# Fitting a helical minibinder to a bacterial thioredoxin-like domain

A surface rich in alanine and threonine gives a binder little to grip. The site on this target, a bacterial thioredoxin-like fold domain-containing protein, posed that problem: small side chains lined much of it, among a few larger hydrophobic ones and some glutamates. A binder had to cover the nonpolar patches while finding partners for the polar groups between them. All structures and binding outcomes described here were computed, and none was measured in an experiment.

Target sequence: MTIEVFGPGCQRCQATLRAVQEAVRMVAIEANVTEIHDPKEMAKAQVMFTPAVRINGEVKCTGRVPQAIEVTTWLATAAAATEF

Starting binder, a 94-residue minibinder: GKSLFDALKEFKDLAERFKSLLERKNKEDISQKDIAKFLREVIKAFRAIKKFLKKNSGKLGPKEKKKIKKEPKEFFQKLIELIQEVIEAKEKDD

Predicted starting complex, target first:
């Protein structure tokens, strides 16, 4: 499972990253979490607003810090899709 | 569970008990930790079903495999809908 957090590294971006990392730990899944700071990469991903979260190539949110429970649910849904 | 029927029954029993808890509790009080713990158990159950299907692949046709996966998938979707209600309740609770 690939999880990408887009943003320039501001407080909101760091809060988003922490929520993602905690959710990965709590769901106990294997995931590769990467930060993407490069505006060129954000443009390629069509990410116009940060922070943003992309899971297995699907953008889940932009321009806001997601709730911890949202992130947990997104990760579990992606993991379930992989199992079937 | 030693049979497919037993494994699916255990998954269904687990999921129904958790669904009942989500419906009875004040949704505002349900934590990320509670949801994560439940979802871990659901993922474990999915892995067990997948392992069973792999172990018994010679005994099962594609139609039977698809049927076995259908009920767990549908139930998981309903649980996600309930979790969405929890998220919405937390957003409305100032």
């Amino acid at each position: 499972m690939t999880i990408e957090v887009f943003g320039p590294g501001c407080q909101r971006c760091q809060a988003t990253l922490r929520a993602v990392q905690e959710a990965v730990r709590m769901v106990a899944i294997e995931a590769n979490v990467t930060e993407i700071h490069d505006p060129k990469e954000m443009a390629k991903a069509q990410v116009m607003f940060t922070p943003a979260v992309r899971i297995n190539g699907e953008v889940k949110c932009t321009g806001r810090v997601p709730q911890a429970i949202e992130v947990t649910t997104w990760l579990a849904t992606a993991a379930a899709a992989t199992e079937f | 569970g030693k049979s497919l029927f037993d494994a699916l029954k255990e998954f269904k029993d687990l999921a129904e008990r958790f669904k009942s808890l989500l419906e009875r509790k004040n949704k505002e009080d349900i934590s990320q930790k509670d949801i994560a713990k439940f979802l871990r158990e659901v993922i474990k159950a999915f892995r067990a079903i997948k392992k069973f299907l792999k172990k018994n692949s010679g005994k099962l046709g594609p139609k039977e495999k698809k049927k076995i996966k259908k009920e767990p998938k549908e139930f998981f979707q309903k649980l996600i809908e309930l979790i969405q209600e929890v998220i919405e309740a937390k957003e409305k609770d100032d």

The binder met the target mainly through its second and third helices. A script chose the swaps, and each design was built on the best design so far and compared with it.

## Helix 2 and the two ends of the site

The first design put isoleucine in place of the binder's Ala36, lysine in place of Arg47, arginine in place of Lys50 and valine in place of Lys73. Ala36 had touched the target's Met26, and Lys73 its Phe84. Arg47 and Lys50 had both rested on the target's Glu83, with Arg47 forming a salt bridge.

As a whole, this variant was predicted to bind far less tightly than the starting design, and it was dropped. The model could not place it on the target with confidence, so there were no contacts to interpret and no single swap to blame.

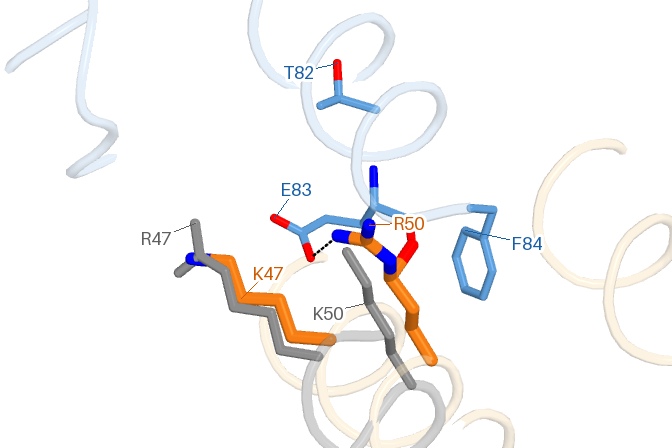
Arginine in place of Lys50 and lysine in place of Arg47 near the target's Thr82, Glu83 and Phe84, with old side chains gray, new ones orange and target residues blue. Each close-up shows one of several predicted models, with close polar atoms joined by dashes; the text follows the consensus of the predictions, so the two can differ.

The next design had lysine in place of the binder's Gln32, isoleucine in place of Leu39, glutamine in place of Lys50 and valine in place of Ile87. Gln32 had lain against the target's Met26, Ala68 and Ile69, hydrogen bonding to Thr72 and the backbone of Ala68. Leu39 had touched the target's Thr72 and Ala76, Lys50 its Glu83, and Ile87 its Ile69 and Glu70.

The model said these swaps weakened the interface, so the starting design stayed. Again no reliable binding arrangement emerged, and the four effects could not be separated.

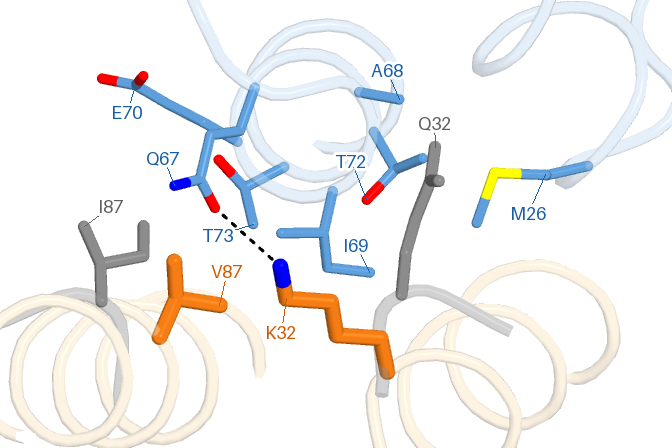
Lysine in place of Gln32 and valine in place of Ile87, with the target's Met26, Ala68, Ile69, Glu70, Thr72 and Thr73.

Glutamine in place of the binder's Lys50, the neighbor of the target's Glu83, was then tried alone. Of the two, the starting design and this variant, the better predicted binder was the starting design, by a wide margin.

The variant had no trustworthy pose. Removing a positive charge beside a glutamate may have cost a useful attraction. Arginine had kept that charge in an earlier design that also fared badly, but three other swaps clouded that comparison.

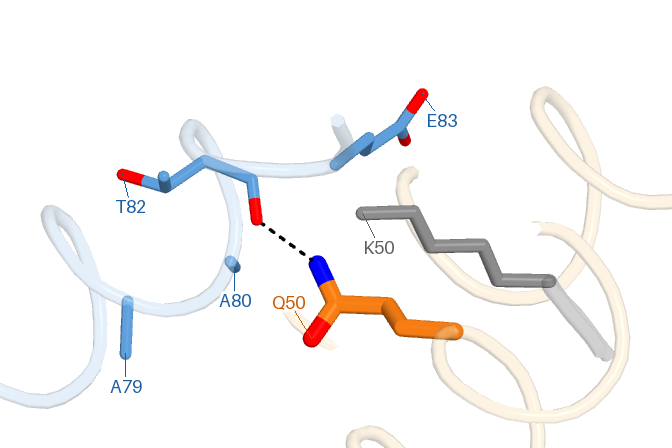
Glutamine in place of Lys50, near the target's Ala79, Ala80, Thr82 and Glu83.

Next came tyrosine in place of the binder's Gln32, whose amide had bonded to the target's Ala68 backbone and Thr72. The swap lowered predicted affinity and was not kept.

Tyr32 touched the target's Ile69 and found a hydrogen bond to its Gln67, but lost both original bonds. The binder's Lys33 also left the target's Met26, and contacts farther along both helices disappeared. The rigid ring probably could not sit where the slender glutamine had.

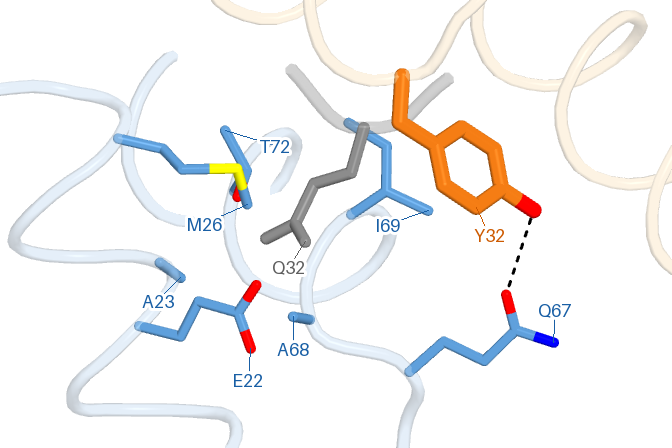
Tyrosine in place of Gln32, among the target's Met26, Gln67, Ala68, Ile69 and Thr72.

## Helix 3 along the target's C-terminal helix

Another design combined leucine in place of the binder's Ala7, arginine in place of Lys73, leucine in place of Ile83 and methionine in place of Glu91. Ala7 had made no lasting target contact, Lys73 had touched the target's Phe84, and Ile83 its Thr73. Glu91 had hydrogen bonded to the target's Gln67 while sitting near the like charge of its Glu70.

Taken together, these swaps were predicted to tighten binding, and all four entered the best design so far. Met91 lay against the target's Glu70 without repelling it, and Arg73 stayed on the target's Phe84 while adding a hydrogen bond to its backbone. Leu83 kept the old contact, and Leu7 made no steady one.

Elsewhere, the binder's Phe11 reached the target's Phe84, Leu39 reached its Val27, and Lys50 bonded to its Glu83 backbone, while contacts with the target's alanines were lost. Relief of charge repulsion and the added backbone bonds were plausible reasons for the gain, though no swap was isolated.

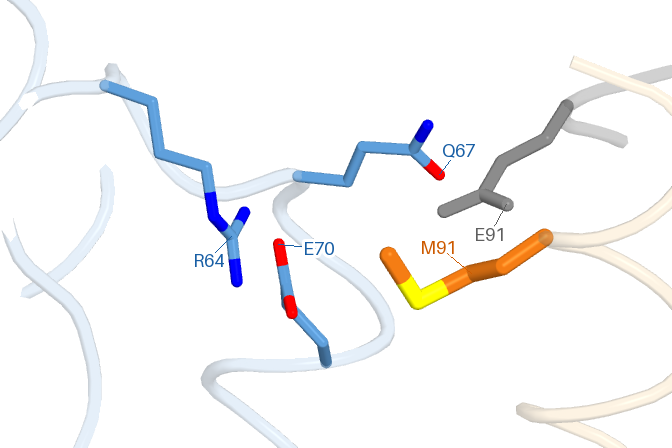
Methionine in place of Glu91, beside the target's Arg64, Gln67 and Glu70.

Valine in place of the binder's Ile87 followed, this time alone. The isoleucine had been touching the target's Ile69, Glu70 and Thr73. The model said the swap strengthened the interface, and it was carried forward.

Val87 held on to the target's Ile69 and Glu70 but no longer reached Thr73. A lost contact did not explain a gain, although the smaller side chain may have let the helices settle more comfortably. The same swap had appeared in an earlier losing design, a reminder that a group's outcome says little about each member.

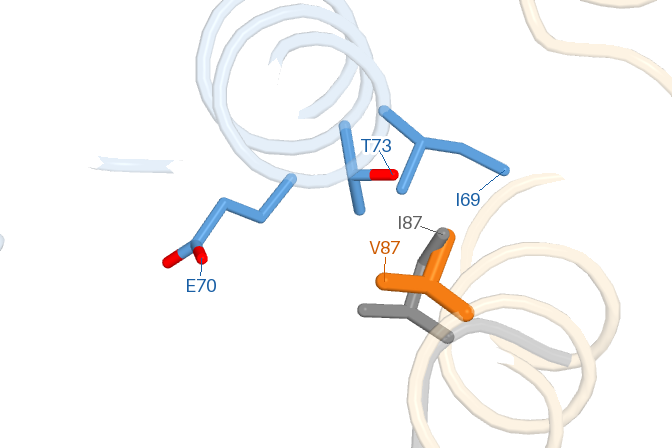
Valine in place of Ile87, facing the target's Ile69, Glu70 and Thr73.

The following design had tyrosine in place of the binder's Phe76, whose ring had rested on the target's Ala80 and Phe84. Between the best design so far and this variant, the better predicted binder was the variant, so the tyrosine was kept.

The ring preserved both contacts, and Tyr76 added a hydrogen bond to the backbone of the target's Ala76. The binder's Gln84 also gained a bond to the target's Thr77. Alanine has no polar side chain to offer, so a hydroxyl that reached its backbone probably added an anchor without sacrificing packing.

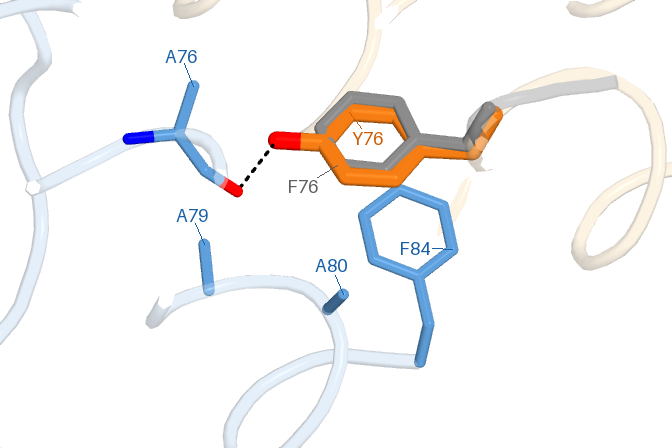
Tyrosine in place of Phe76, with the target's Ala76, Ala79, Ala80 and Phe84.

## The middle of helix 2 and its N-terminal end

Tyrosine in place of the binder's Gln32 was tried again in this updated background. The glutamine still touched the target's Met26, Ala68 and Ile69 and bonded to its Thr72. Here the swap sharply lowered predicted affinity, and it was discarded.

Tyr32 lay on the target's Ile69 and Thr72 without a hydrogen bond. Some contacts formed elsewhere, but the binder's Phe11, Ile35 and Leu39 lost the target's Phe84, Ile69 and Val27, respectively. Once more, the ring seemed to shift the fit well beyond its own position.

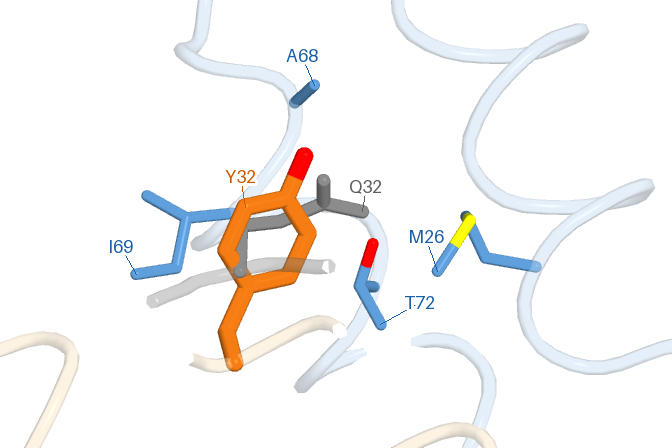
Tyrosine in place of Gln32, against the target's Met26, Ala68, Ile69 and Thr72.

The next swap was lysine in place of the binder's Arg40, which had lain along the target's Val27 and Ala28. Taken alone, this variant was expected to bind about as tightly as the best design so far, and arginine stayed.

Lys40 made the same contacts. The long hydrocarbon stem common to both residues probably mattered more here than the shape of the charged tip.

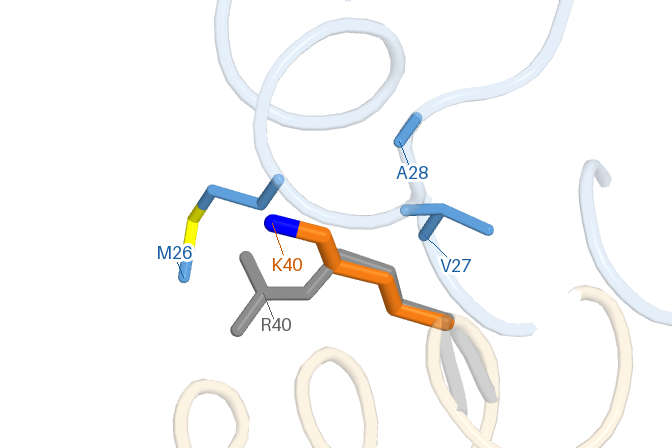
Lysine in place of Arg40, beside the target's Met26, Val27 and Ala28.

Then came threonine in place of the binder's Ile43, which had been pressed against the target's Glu83 and Phe84. The model said this greatly weakened the interface, and the swap was set aside.

Thr43 had no consistent contact with the target. The binder's Phe11 also lost the target's Phe84, and distant Gln32 lost its hold on the target's Met26 and Ala68. The smaller, more polar threonine likely left a gap in the hydrophobic cluster around the target's phenylalanine.

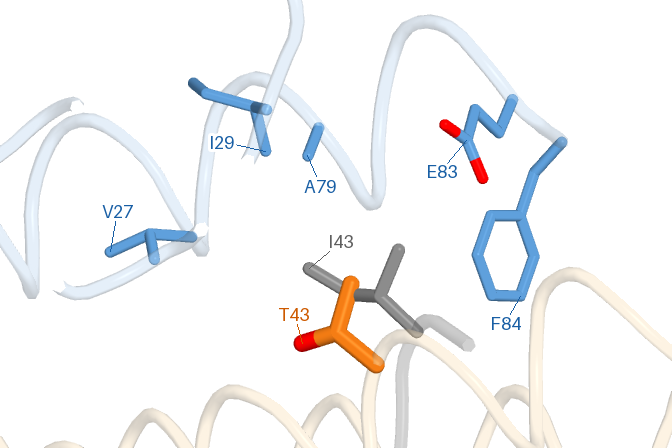
Threonine in place of Ile43, with the target's Val27, Ile29, Ala79, Glu83 and Phe84.

## The N-terminal part of helix 3

One design had alanine in place of the binder's Pro72, which by then made no steady target contact. Of the two, the best design so far was the better predicted binder, and proline remained.

Ala72 only grazed the target's Phe84, so the contacts did not account for the loss. Proline may have shaped this stretch of helix in a way that positioned its neighbors.

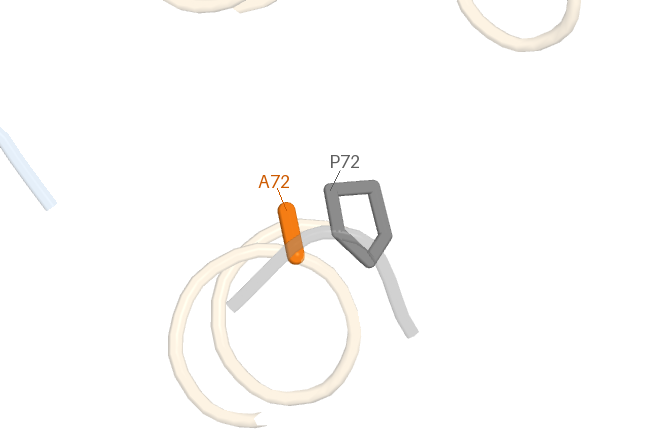
Alanine in place of Pro72, with no target residue close enough to be drawn.

Another had arginine in place of the binder's Lys70, likewise without a steady partner on the target. This swap left predicted affinity essentially unchanged and was not adopted. Arg70 found no partner either, as might be expected for a charge-preserving change outside the interface.

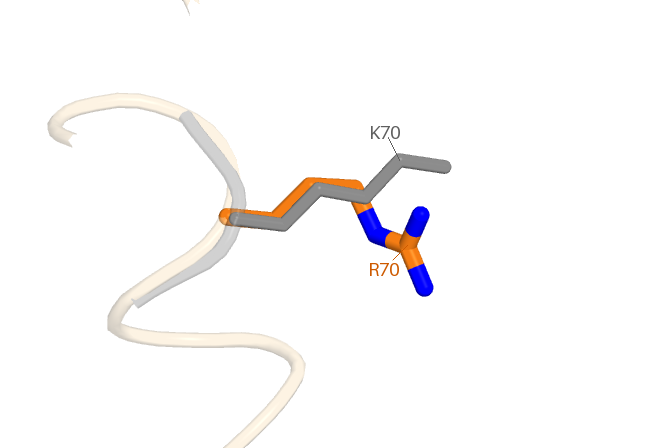
Arginine in place of Lys70, with no target residue near enough to be shown.

## Around the target's Met26 and Gln67

Asparagine in place of the binder's Gln32 shortened the side chain that had touched the target's Met26, Ala68 and Ile69 and bonded to its Thr72. On its own, this variant was predicted to bind much less tightly than the best design so far, which stood.

Asn32 touched only the target's Ile69. The binder's Lys33 also lost the target's Met26, and Gln84 lost its bond to the target's Thr77. Together with the tyrosine designs, this suggested that the position needed both glutamine's reach and its narrow polar tip.

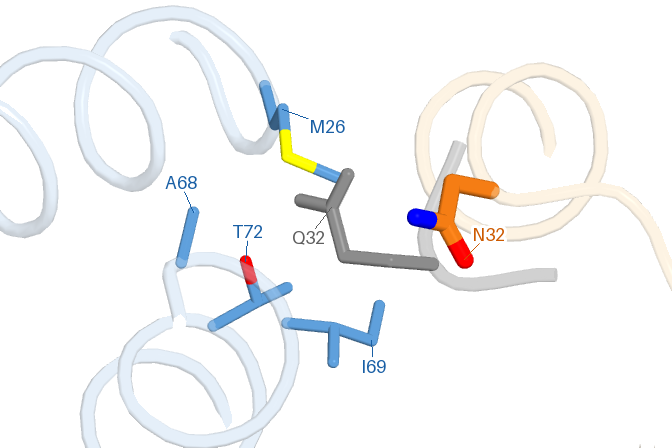
Asparagine in place of Gln32, near the target's Met26, Ala68, Ile69 and Thr72.

The next design put proline in place of the binder's Arg40, the residue covering the target's Val27 and Ala28. The model said the interface became far weaker, so arginine was retained.

Pro40 touched the target's Met26 instead, and the binder's Phe11, Gln32 and Lys33 each lost a contact. Unlike lysine, proline has neither a long stem nor a backbone NH for helical hydrogen bonding, so it probably both shortened the reach and distorted helix 2.

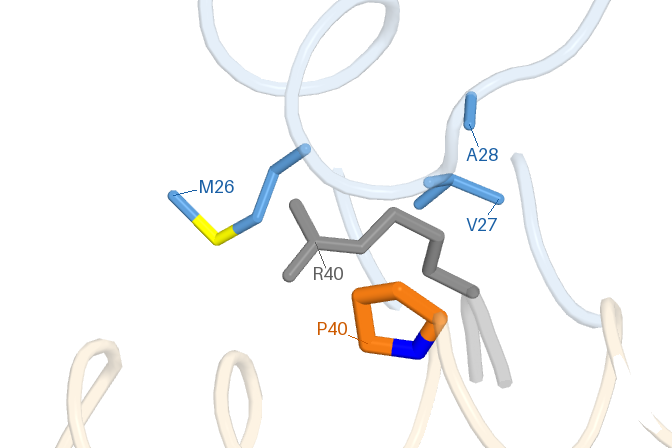
Proline in place of Arg40, next to the target's Met26, Val27 and Ala28.

At the binder's C-terminus, leucine in place of Asp94 changed a residue that had only brushed the target's Gln67. Neither the variant nor the best design so far was clearly the better predicted binder, and aspartate stayed.

Leu94 settled against the target's Gln67 and the binder's Val87 touched the target's Thr73, but the bond from the binder's Gln84 to the target's Thr77 disappeared. These changes may have offset each other, or packing by a chain end may simply have been worth little.

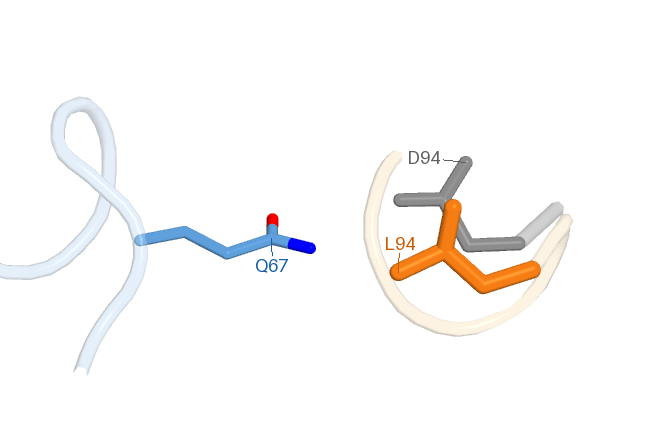
Leucine in place of Asp94, beside the target's Gln67.

A further design carried phenylalanine in place of the binder's Lys33, leucine in place of Ala36, asparagine in place of Leu83 and tyrosine in place of Met91. Lys33 and Ala36 had touched the target's Met26, Leu83 its Thr73, and Met91 its Gln67 and Glu70. Together, the swaps cut predicted affinity steeply, and none was kept.

Phe33 made no lasting contact, while Leu36 touched the target's Met26 and Thr72. Asn83 hydrogen bonded to the target's Thr72 and Thr73, and Tyr91 kept the old contacts and bonded to its Glu70. Yet the binder's Gln32 lost the target's Met26 and Ala68, and Phe11 lost its Phe84. The new hydrogen bonds apparently did not make up for the disturbed packing, though the responsible swap could not be identified.

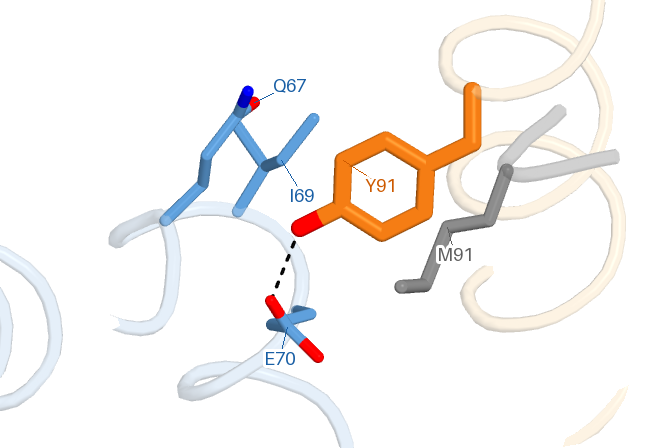
Tyrosine in place of Met91, with the target's Gln67, Ile69 and Glu70.

## The whole interface

The best design overall was the one completed by tyrosine in place of the binder's Phe76. It also carried Leu7, Arg73, Leu83, Val87 and Met91. Its interface was modelled with confidence, and it was predicted to bind far better than the starting design.

Final binder: GKSLFDLLKEFKDLAERFKSLLERKNKEDISQKDIAKFLREVIKAFRAIKKFLKKNSGKLGPKEKKKIKKEPREFYQKLIELLQEVVEAKMKDD

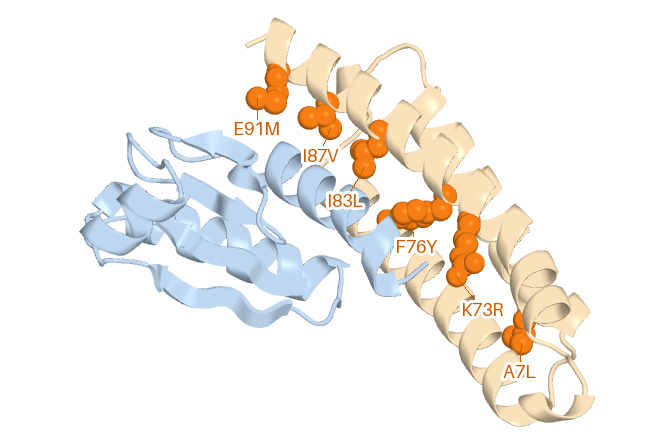
The whole final complex, with the target pale blue, the binder pale orange and the side chains that differ from the start as orange spheres.

The predictions favored a binder secured at both ends of the site. At one end, glutamine at binder position 32 bonded to the target's Thr72 while touching its Met26, Ala68 and Ile69. Nearby, valine suited binder position 87, and a long, flexible arginine or lysine at position 40 covered the target's Val27 and Ala28.

At the other end, the favored design surrounded the target's Phe84 with the binder's Phe11, Ile43, Phe46 and Tyr76, the last also bonding to the target's backbone. The binder's Arg47 and Lys50 formed salt bridges with the target's Glu83. Arginine at binder position 73 and an uncharged residue at 91 looked useful, although they were introduced only as part of a group.

The predictions argued against a bulkier or shorter residue at binder position 32, a small polar one at 43, loss of the positive charge at 50, proline at 40 and alanine in place of the proline at 72. New hydrogen bonds were favored when the surrounding packing was preserved.